Client: What chemical problem does this site on the TATA-box-binding protein of Cenarchaeum symbiosum pose?

Consultant: A binder must cover hydrophobic strands and pair with exposed loop backbone, while accommodating the lysines and arginines around them.

Client: The target is: MLDPRTRPRVVNVVSTSDLVQRVSAKKMAAMPCCMYDEAVYGGRCGYIKTPGMQGRVTVFISGKMISVGARSVRASFGQLHEARLHLVRNGAAGDCKIRPVVRNIVATVDAGRNVPIDRISSRMPGAVYDPGSFPGMILKGLDSCSFLVFASGKMVIAGAKSPDELRRSSFDLLTRLNNAGA

The starting antibody Fv is: VH: EVQLVESGGGLVKPGGSLRLSCAASGFDFSRYWMHWVRQAPGKGLEWVGMILPEFGYTKYNEKFKSRFTISLDNSKNTLYLQMGSLRAEDTAVYYCARYDKSGSTWYFDHWGQGTTVTVSS VL: DIVMTQSPDSLAVSLGERATISCKASQSVDWFGRSFMNWYQQKPGQPPKLLIYAASDLESGIPARFSGSGSGTDFTLTISSLEPEDFATYYCQQMHRYPYTFGQGTKLEIK

Predicted complex (target, then binder):
């Protein structure tokens, strides 16, 4: 029996915010810890990665920002706030407030043992398993979450919008696998 | 407000090809499993297949797998159905549908208005 | 494939009367106490509209005169008192196994 309370390990959080103003490409090109390349996206964005960031922040000239690569919601929102502060301090944007929004949490669960997905996939409603095309079993989860389960016992949860939703989805996944005879 | 709008239907000769589009608005398209369902004139509903945006995986009703391809463009919030080697029996209204889960079960909660494909000599 | 068989193929009923539509699955569509069974209404020239999911759960905005019952392989849609807008074609659908399949439809007509 799998333990339904096994904690998922967050591996990526995508969050966004909007500065609600245009951002100076000239200033971004001159800033430390910022890469601006006219060949990328037609020169419409730059990338900020400070030493403290787990991931990076994409900043669009429109003022839109996307944080990727952080391993928690707190860290993801922290990257957006740090990017805002960095832009303001370097004159690339005017002082402002932002309201970060979580767009996607991706996490892993490791059962620590093999899971017989070739046997249980025929018993689980909605399971997608076509090993000739893809080695994992795919399931739809709670809310907007989706699950990917490999025979090795490694699993991926994607599409969660909060840590609570991720936790509920992980519990649902492991419970459904147990019910199918995992 | 959730909206799904199909387009690209028309008259095509047997053996021909056609690409249908489904433009989505009012929700994050990349977060939902999206489906195609068809209905021949005067007939019932038939599931064609689906795409799972997070993993790029597609699943088809086996009767269509070799002739139909489902894809999407996240930047345009648009779902596609590429149909090839068309036959007279492929004449139908084609719907895109959004898959959702409520509690412990699931269903198609939103459907487009459909686009008509006619395969005729 | 799970074959969904509806009966009758058509049904004529007077306004204000009760209509009952049956749907049988070729194998159980239940899993751990849940039925993966939906009902849709379709009017000419329109897409299907979800009425009932999980065999008996009424979709938001659907009138209470619609109800669903059954489990396993046998399911019933009931309209307790027909209104003029209820004359349509009704489809059951299973989502227990791929491919998802629909019943052939039941056309409900005014008597």
């Amino acid at each position: 029996m799998l333990d339904p309370r096994t904690r998922p390990r967050v591996v990526n959080v995508v969050s966004t915010s909007d500065l609600v103003q245009r951002v100076s490409a000239k200033k971004m090109a001159a800033m430390p810890c910022c890469m601006y390349d006219e060949a990328v996206y037609g020169g419409r964005c730059g990338y900020i990665k400070t030493p403290g960031m787990q991931g990076r922040v994409t900043v669009f000239i429109s003022g839109k920002m996307i944080s990727v690569g952080a391993r928690s919601v707190r860290a993801s929102f922290g990257q957006l706030h740090e990017a805002r502060l960095h832009l303001v301090r370097n004159g690339a944007a005017g002082d402002c407030k932002i309201r970060p929004v979580v767009r996607n949490i991706v996490a892993t669960v490791d059962a620590g043992r093999n899971v017989p997905i070739d046997r249980i996939s025929s018993r689980m409603p909605g399971a997608v398993y076509d090993p000739g095309s893809f080695p994992g079993m795919i399931l739809k989860g709670l809310d907007s979450c989706s699950f990917l389960v490999f025979a090795s016992g490694k699993m991926v949860i994607a599409g969660a919008k909060s840590p609570d939703e991720l936790r509920r989805s992980s519990f649902d996944l492991l419970t459904r696998l147990n019910n199918a005879g995992a | 407000e959730v909206q799904l709008v199909e387009s690209g239907g028309g008259l095509v000769k047997p053996g021909g090809s056609l690409r249908l589009s489904c433009a989505a608005s009012g929700f994050d398209f990349s977060r939902y499993w999206m489906h195609w369902v068809r209905q021949a004139p005067g007939k019932g509903l038939e599931w064609v297949g689906m795409i799972l945006p997070e993993f790029g995986y597609t699943k088809y009703n086996e009767k269509f797998k070799s002739r139909f391809t489902i894809s999407l463009d996240n930047s345009k919030n648009t779902l596609y159905l590429q149909m090839g080697s068309l036959r007279a029996e492929d004449t139908a209204v084609y719907y895109c549908a959004r898959y959702d889960k409520s509690g412990s079960t699931w269903y198609f909660d939103h459907w487009g208005q459909g686009t008509t494909v006619t395969v005729s000599s | 494939d799970i074959v969904m068989t509806q009966s009758p193929d058509s049904l004529a009923v007077s306004l204000g009367e009760r209509a009952t539509i049956s749907c049988k699955a070729s194998q159980s569509v239940d899993w751990f106490g849940r039925s993966f069974m939906n009902w849709y209404q379709q009017k000419p020239g329109q897409p299907p509209k979800l009425l009932i999911y999980a065999a008996s759960d009424l979709e938001s905005g659907i009138p209470a005169r619609f109800s669903g019952s059954g489990s396993g392989t046998d399911f019933t849609l009931t309209i307790s008192s027909l209104e003029p807008e209820d004359f349509a074609t009704y489809y059951c659908q299973q989502m227990h196994r791929y491919p998802y399949t629909f019943g052939q439809g039941t056309k409900l007509e005014i008597k």

Consultant: Every structure and change in binding here is computed from modelled interfaces, not measured. Numbering is sequential along each chain. Binder residues carry VH or VL, and the rest are the target's.

Client: What does glycine in place of VH Glu54 do?

Consultant: Predicted binding is about the same, so the starting Fv remains the working design. The glutamate only grazes Ser144 and Ser146, and glycine makes no lasting contact.

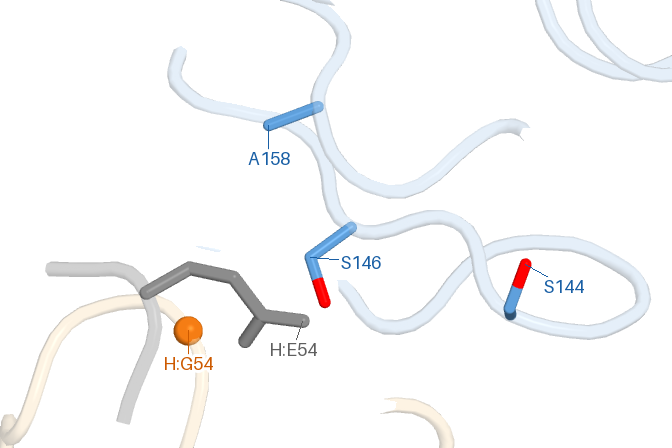
Glycine (orange) in place of VH Glu54 (gray), with the target's Ser144, Ser146 and Ala158 (blue). Each close-up shows one of several predicted models, with close polar atoms joined by dashes; only those that persist from model to model count as bonds in the text.

Client: And isoleucine in place of VH Glu54?

Consultant: That is predicted to stabilize the complex and is carried forward. Isoleucine rests against Ala158, suggesting that this strand suits a nonpolar side chain long enough to reach it.

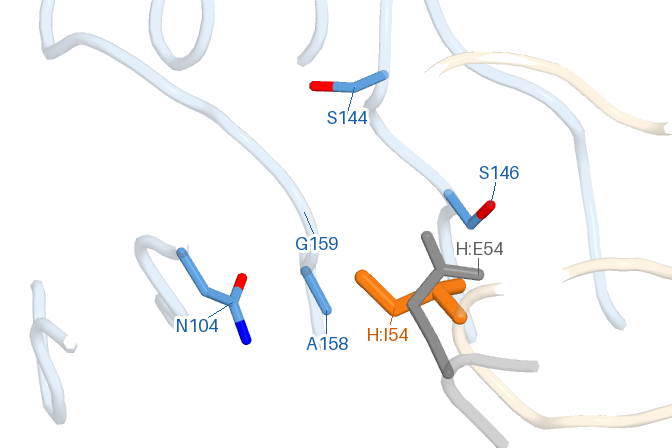
Isoleucine in place of VH Glu54, with Ser144, Ser146 and Ala158.

Client: Lysine in place of VL Trp31?

Consultant: It is expected to hurt badly and is dropped. Tryptophan lies against Met124, Pro125 and Ala180. Lysine may cover that nonpolar patch poorly, but there is no reliable bound structure to check.

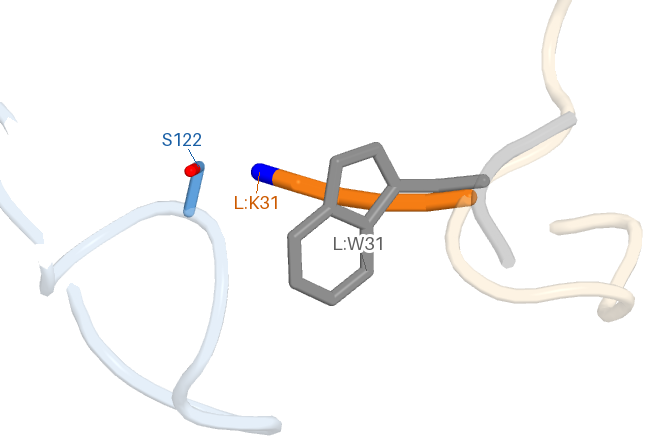
Lysine in place of VL Trp31, with Ser122 and the old binder overlaid on the new pose.

Client: Aspartate in place of VH Lys101?

Consultant: A far weaker binder is expected, so lysine stays. It forms a salt bridge with Asp172, though it also sits near Arg176. Aspartate might repel Asp172, but the variant's placement is uncertain.

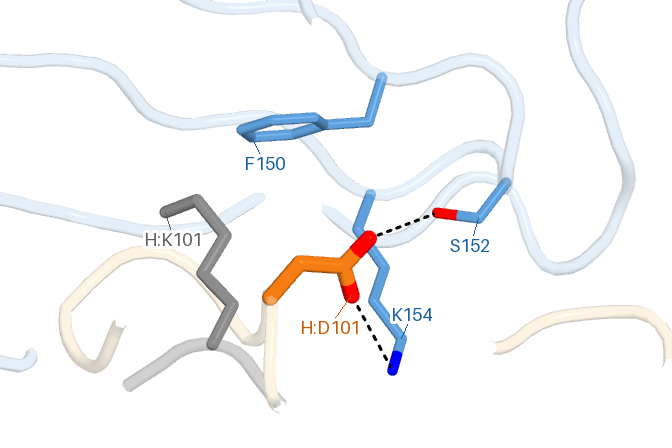
Aspartate in place of VH Lys101, with Phe150, Ser152, Lys154 and the old binder overlaid on the new pose.

Client: What about tyrosine in place of VH Trp33?

Consultant: It is predicted to destabilize the complex greatly and is set aside. Tryptophan spans Val128, Ile138, Leu139 and Lys140 and hydrogen-bonds to Ser146. A smaller ring probably cannot do both jobs, although its own contacts are unresolved.

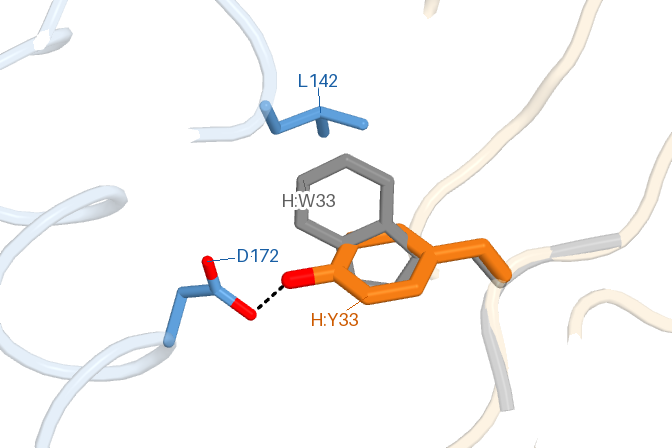
Tyrosine in place of VH Trp33, with Leu142, Asp172 and the old binder overlaid on the new pose.

Client: Valine in place of VL Arg97?

Consultant: This is expected to hurt, so arginine stays. It hydrogen-bonds to the Ser122 backbone, whereas valine's short side chain has no donor and hardly reaches that residue.

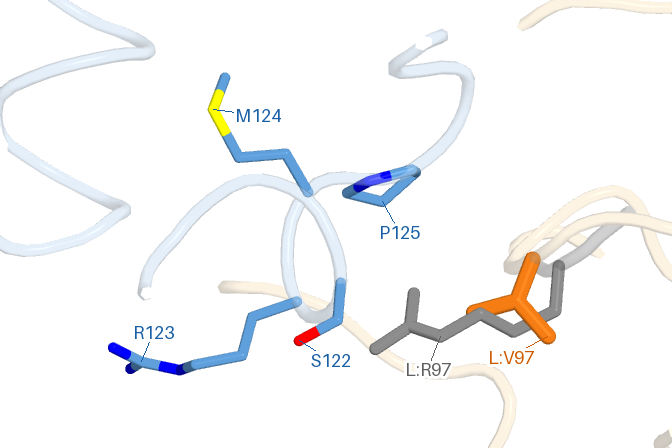
Valine in place of VL Arg97, with Ser122 through Pro125.

Client: How does tyrosine in place of VH Trp106 fare?

Consultant: The variant is expected to be a stronger binder and becomes the working design. Tryptophan simply leans on Pro125 and Gly126. Tyrosine touches Gly126 and Lys140 and hydrogen-bonds to Arg176 and the Pro125 backbone, so its hydroxyl seems to suit this polar spot. VH Asp100 also gains a salt bridge with Lys140.

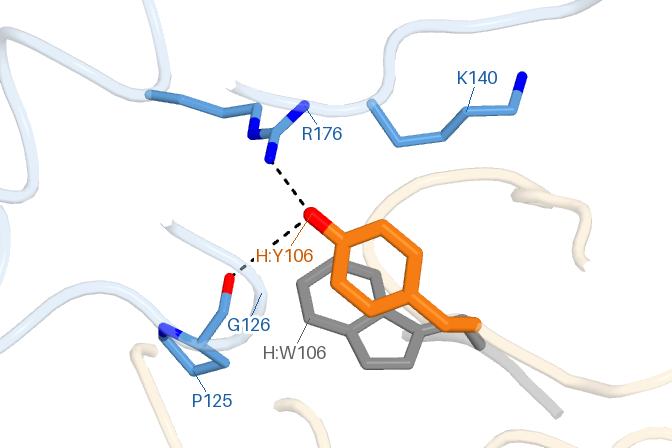
Tyrosine in place of VH Trp106, with Pro125, Gly126, Lys140 and Arg176.

Client: Phenylalanine in place of VL Trp31?

Consultant: It is predicted to destabilize the complex and is not kept. Phenylalanine still covers Met124, Pro125, Asn179 and Ala180, but loses tryptophan's hydrogen bond to the Arg123 backbone. That loss or the smaller ring may be responsible.

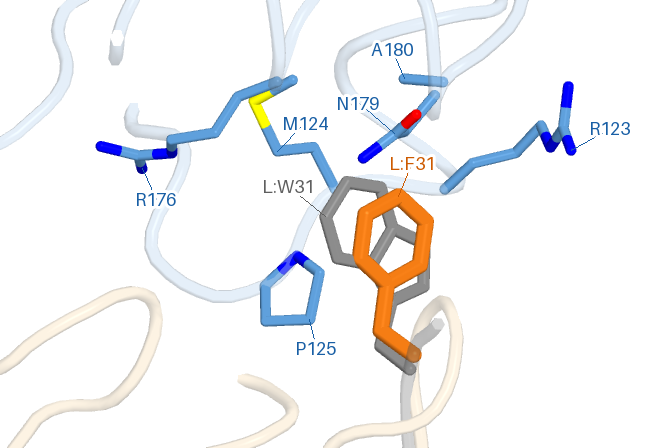
Phenylalanine in place of VL Trp31, with Arg123, Met124, Pro125, Asn179 and Ala180.

Client: And glutamate in place of VL Trp31?

Consultant: A weaker binder is expected, leaving the working design unchanged. Glutamate touches Arg123 and Pro125 but gives up the hydrogen bond, along with Met124, Asn179 and Ala180. The patch apparently prefers a ring to either charge.

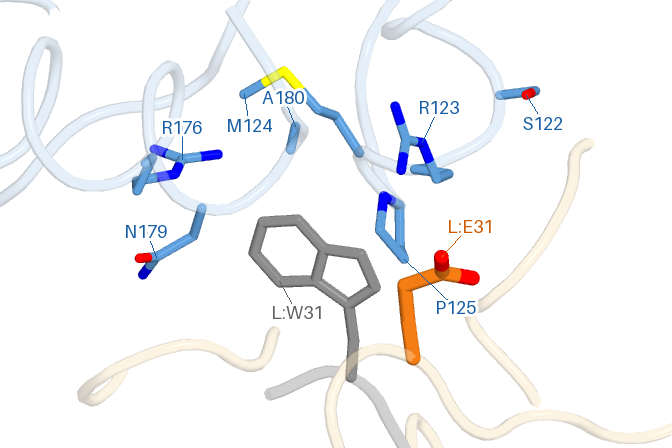
Glutamate in place of VL Trp31, with Arg123, Met124, Pro125, Asn179 and Ala180.

Client: What of the round with asparagine in place of VH Arg31 and tyrosine in place of VL Trp31?

Consultant: Together they are expected to help slightly, and both are kept. Asparagine still touches Ser144 and removes a positive charge beside Lys161, but loses hydrogen bonds to the Arg103 and Gly159 backbones. Tyrosine lies along Arg123, Met124 and Pro125 without tryptophan's hydrogen bond. Reduced repulsion may outweigh these losses, but neither substitution can be credited alone.

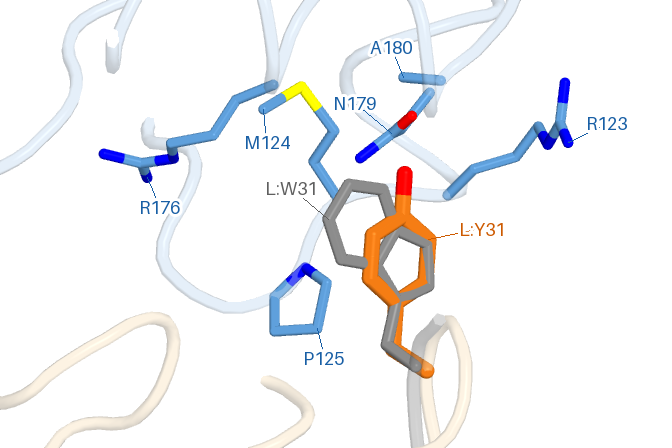
Tyrosine in place of VL Trp31, with Arg123, Met124 and Pro125.

Client: Valine in place of VH Leu52?

Consultant: This is predicted to stabilize the complex and joins the working design. Both side chains touch Ile138, so local contacts do not explain the gain. Elsewhere, changes include a new hydrogen bond from VH Asn31 to Lys161 and loss of the salt bridge from VH Lys101 to Asp172.

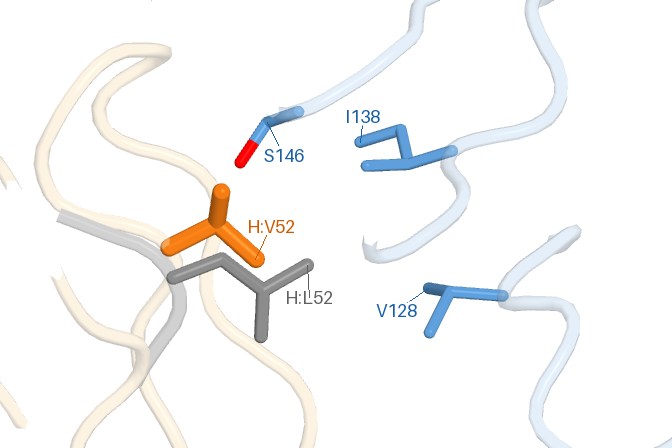
Valine in place of VH Leu52, with Val128, Ile138 and Ser146.

Client: Leucine in place of VL His96?

Consultant: It is expected to hurt slightly, so histidine stays. Both touch Pro125 and make a backbone-to-backbone hydrogen bond with Gly126. VL Tyr31 loses contact with Met124, but the cause is unclear.

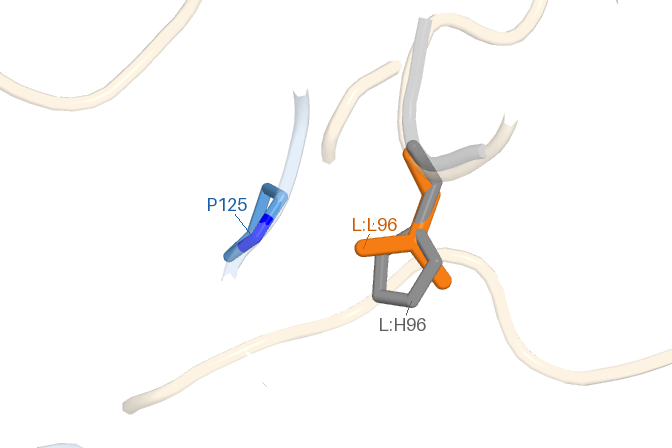
Leucine in place of VL His96, with Pro125.

Client: How about glutamine in place of both VH Asn31 and VH Lys101?

Consultant: The pair is predicted to destabilize the complex and is dropped. VH Gln31 touches Ser144 and Lys161 without asparagine's hydrogen bond. VH Gln101 only brushes Lys140 and Gly141, where lysine sits snugly, and VH Tyr106 loses its bond to Pro125. Either substitution could be responsible.

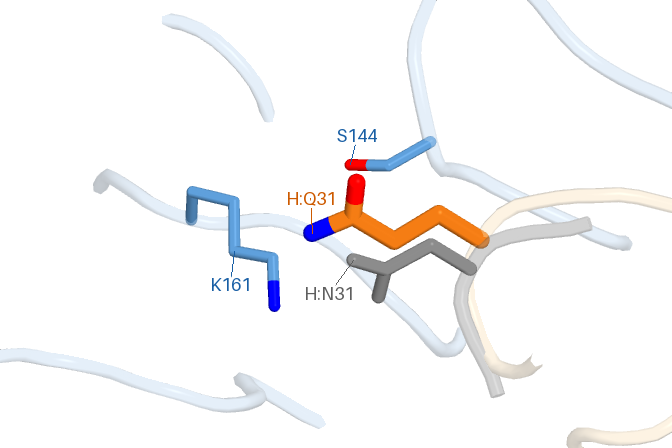
Glutamine in place of VH Asn31, with Ser144 and Lys161.

Client: And the round with isoleucine in place of VL His96 and histidine in place of VL Tyr98?

Consultant: That is expected to be a weaker binder, so neither is kept. Isoleucine preserves the Pro125 and Gly126 contacts, while VL His98 keeps Gly126 but loses Val128. Less nonpolar coverage may matter, though the two effects cannot be separated.

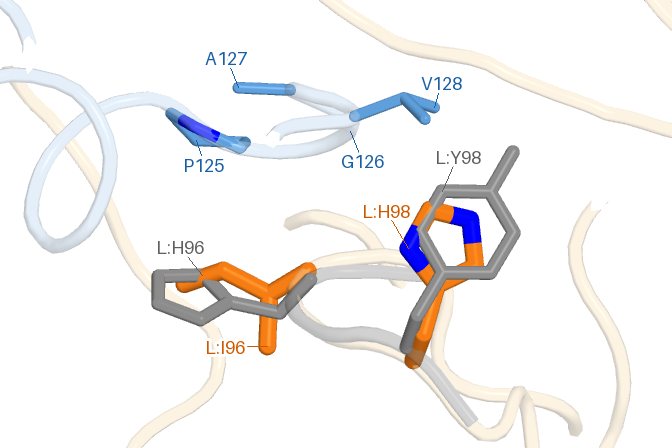
Isoleucine in place of VL His96 and histidine in place of VL Tyr98, with Pro125 through Val128.

Client: Which design comes out best overall?

Consultant: The one with VH Asn31, VH Val52, VH Ile54, VH Tyr106 and VL Tyr31, which is expected to be a far stronger binder than the start.

Its sequence is: VH: EVQLVESGGGLVKPGGSLRLSCAASGFDFSNYWMHWVRQAPGKGLEWVGMIVPIFGYTKYNEKFKSRFTISLDNSKNTLYLQMGSLRAEDTAVYYCARYDKSGSTYYFDHWGQGTTVTVSS VL: DIVMTQSPDSLAVSLGERATISCKASQSVDYFGRSFMNWYQQKPGQPPKLLIYAASDLESGIPARFSGSGSGTDFTLTISSLEPEDFATYYCQQMHRYPYTFGQGTKLEIK

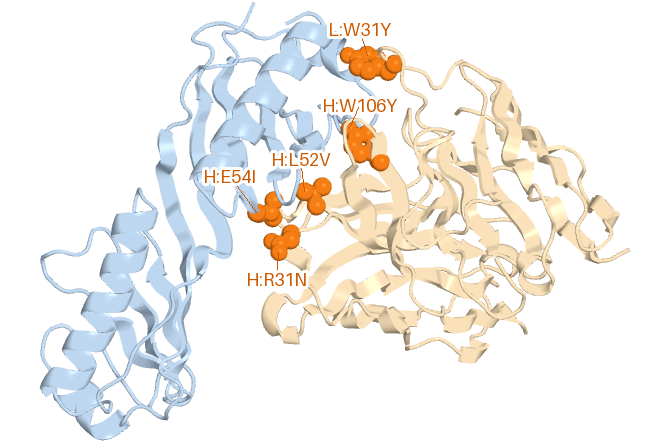
The whole final complex, with the target pale blue, the binder pale orange and side chains that differ from the start as orange spheres.

Client: So what does this target want from a binder?

Consultant: The predictions favor nonpolar cover around Ile138 and Ala158, from large rings at VH Trp33 and VH Phe55 and branched side chains at VH Val52 and VH Ile54. Along the stretch from Ser122 to Val128, they favor aromatic contact from VL Tyr31 and probably VL Tyr98, plus side chains that hydrogen-bond to its backbone, as VH Tyr106 and VL Arg97 do. Neutral VH Asn31 appears to suit Lys161, though that rests on paired substitutions. They argue against shrinking VH Trp33 to tyrosine or VL Arg97 to valine, reversing the charge of VH Lys101, or putting either charge at VL position 31.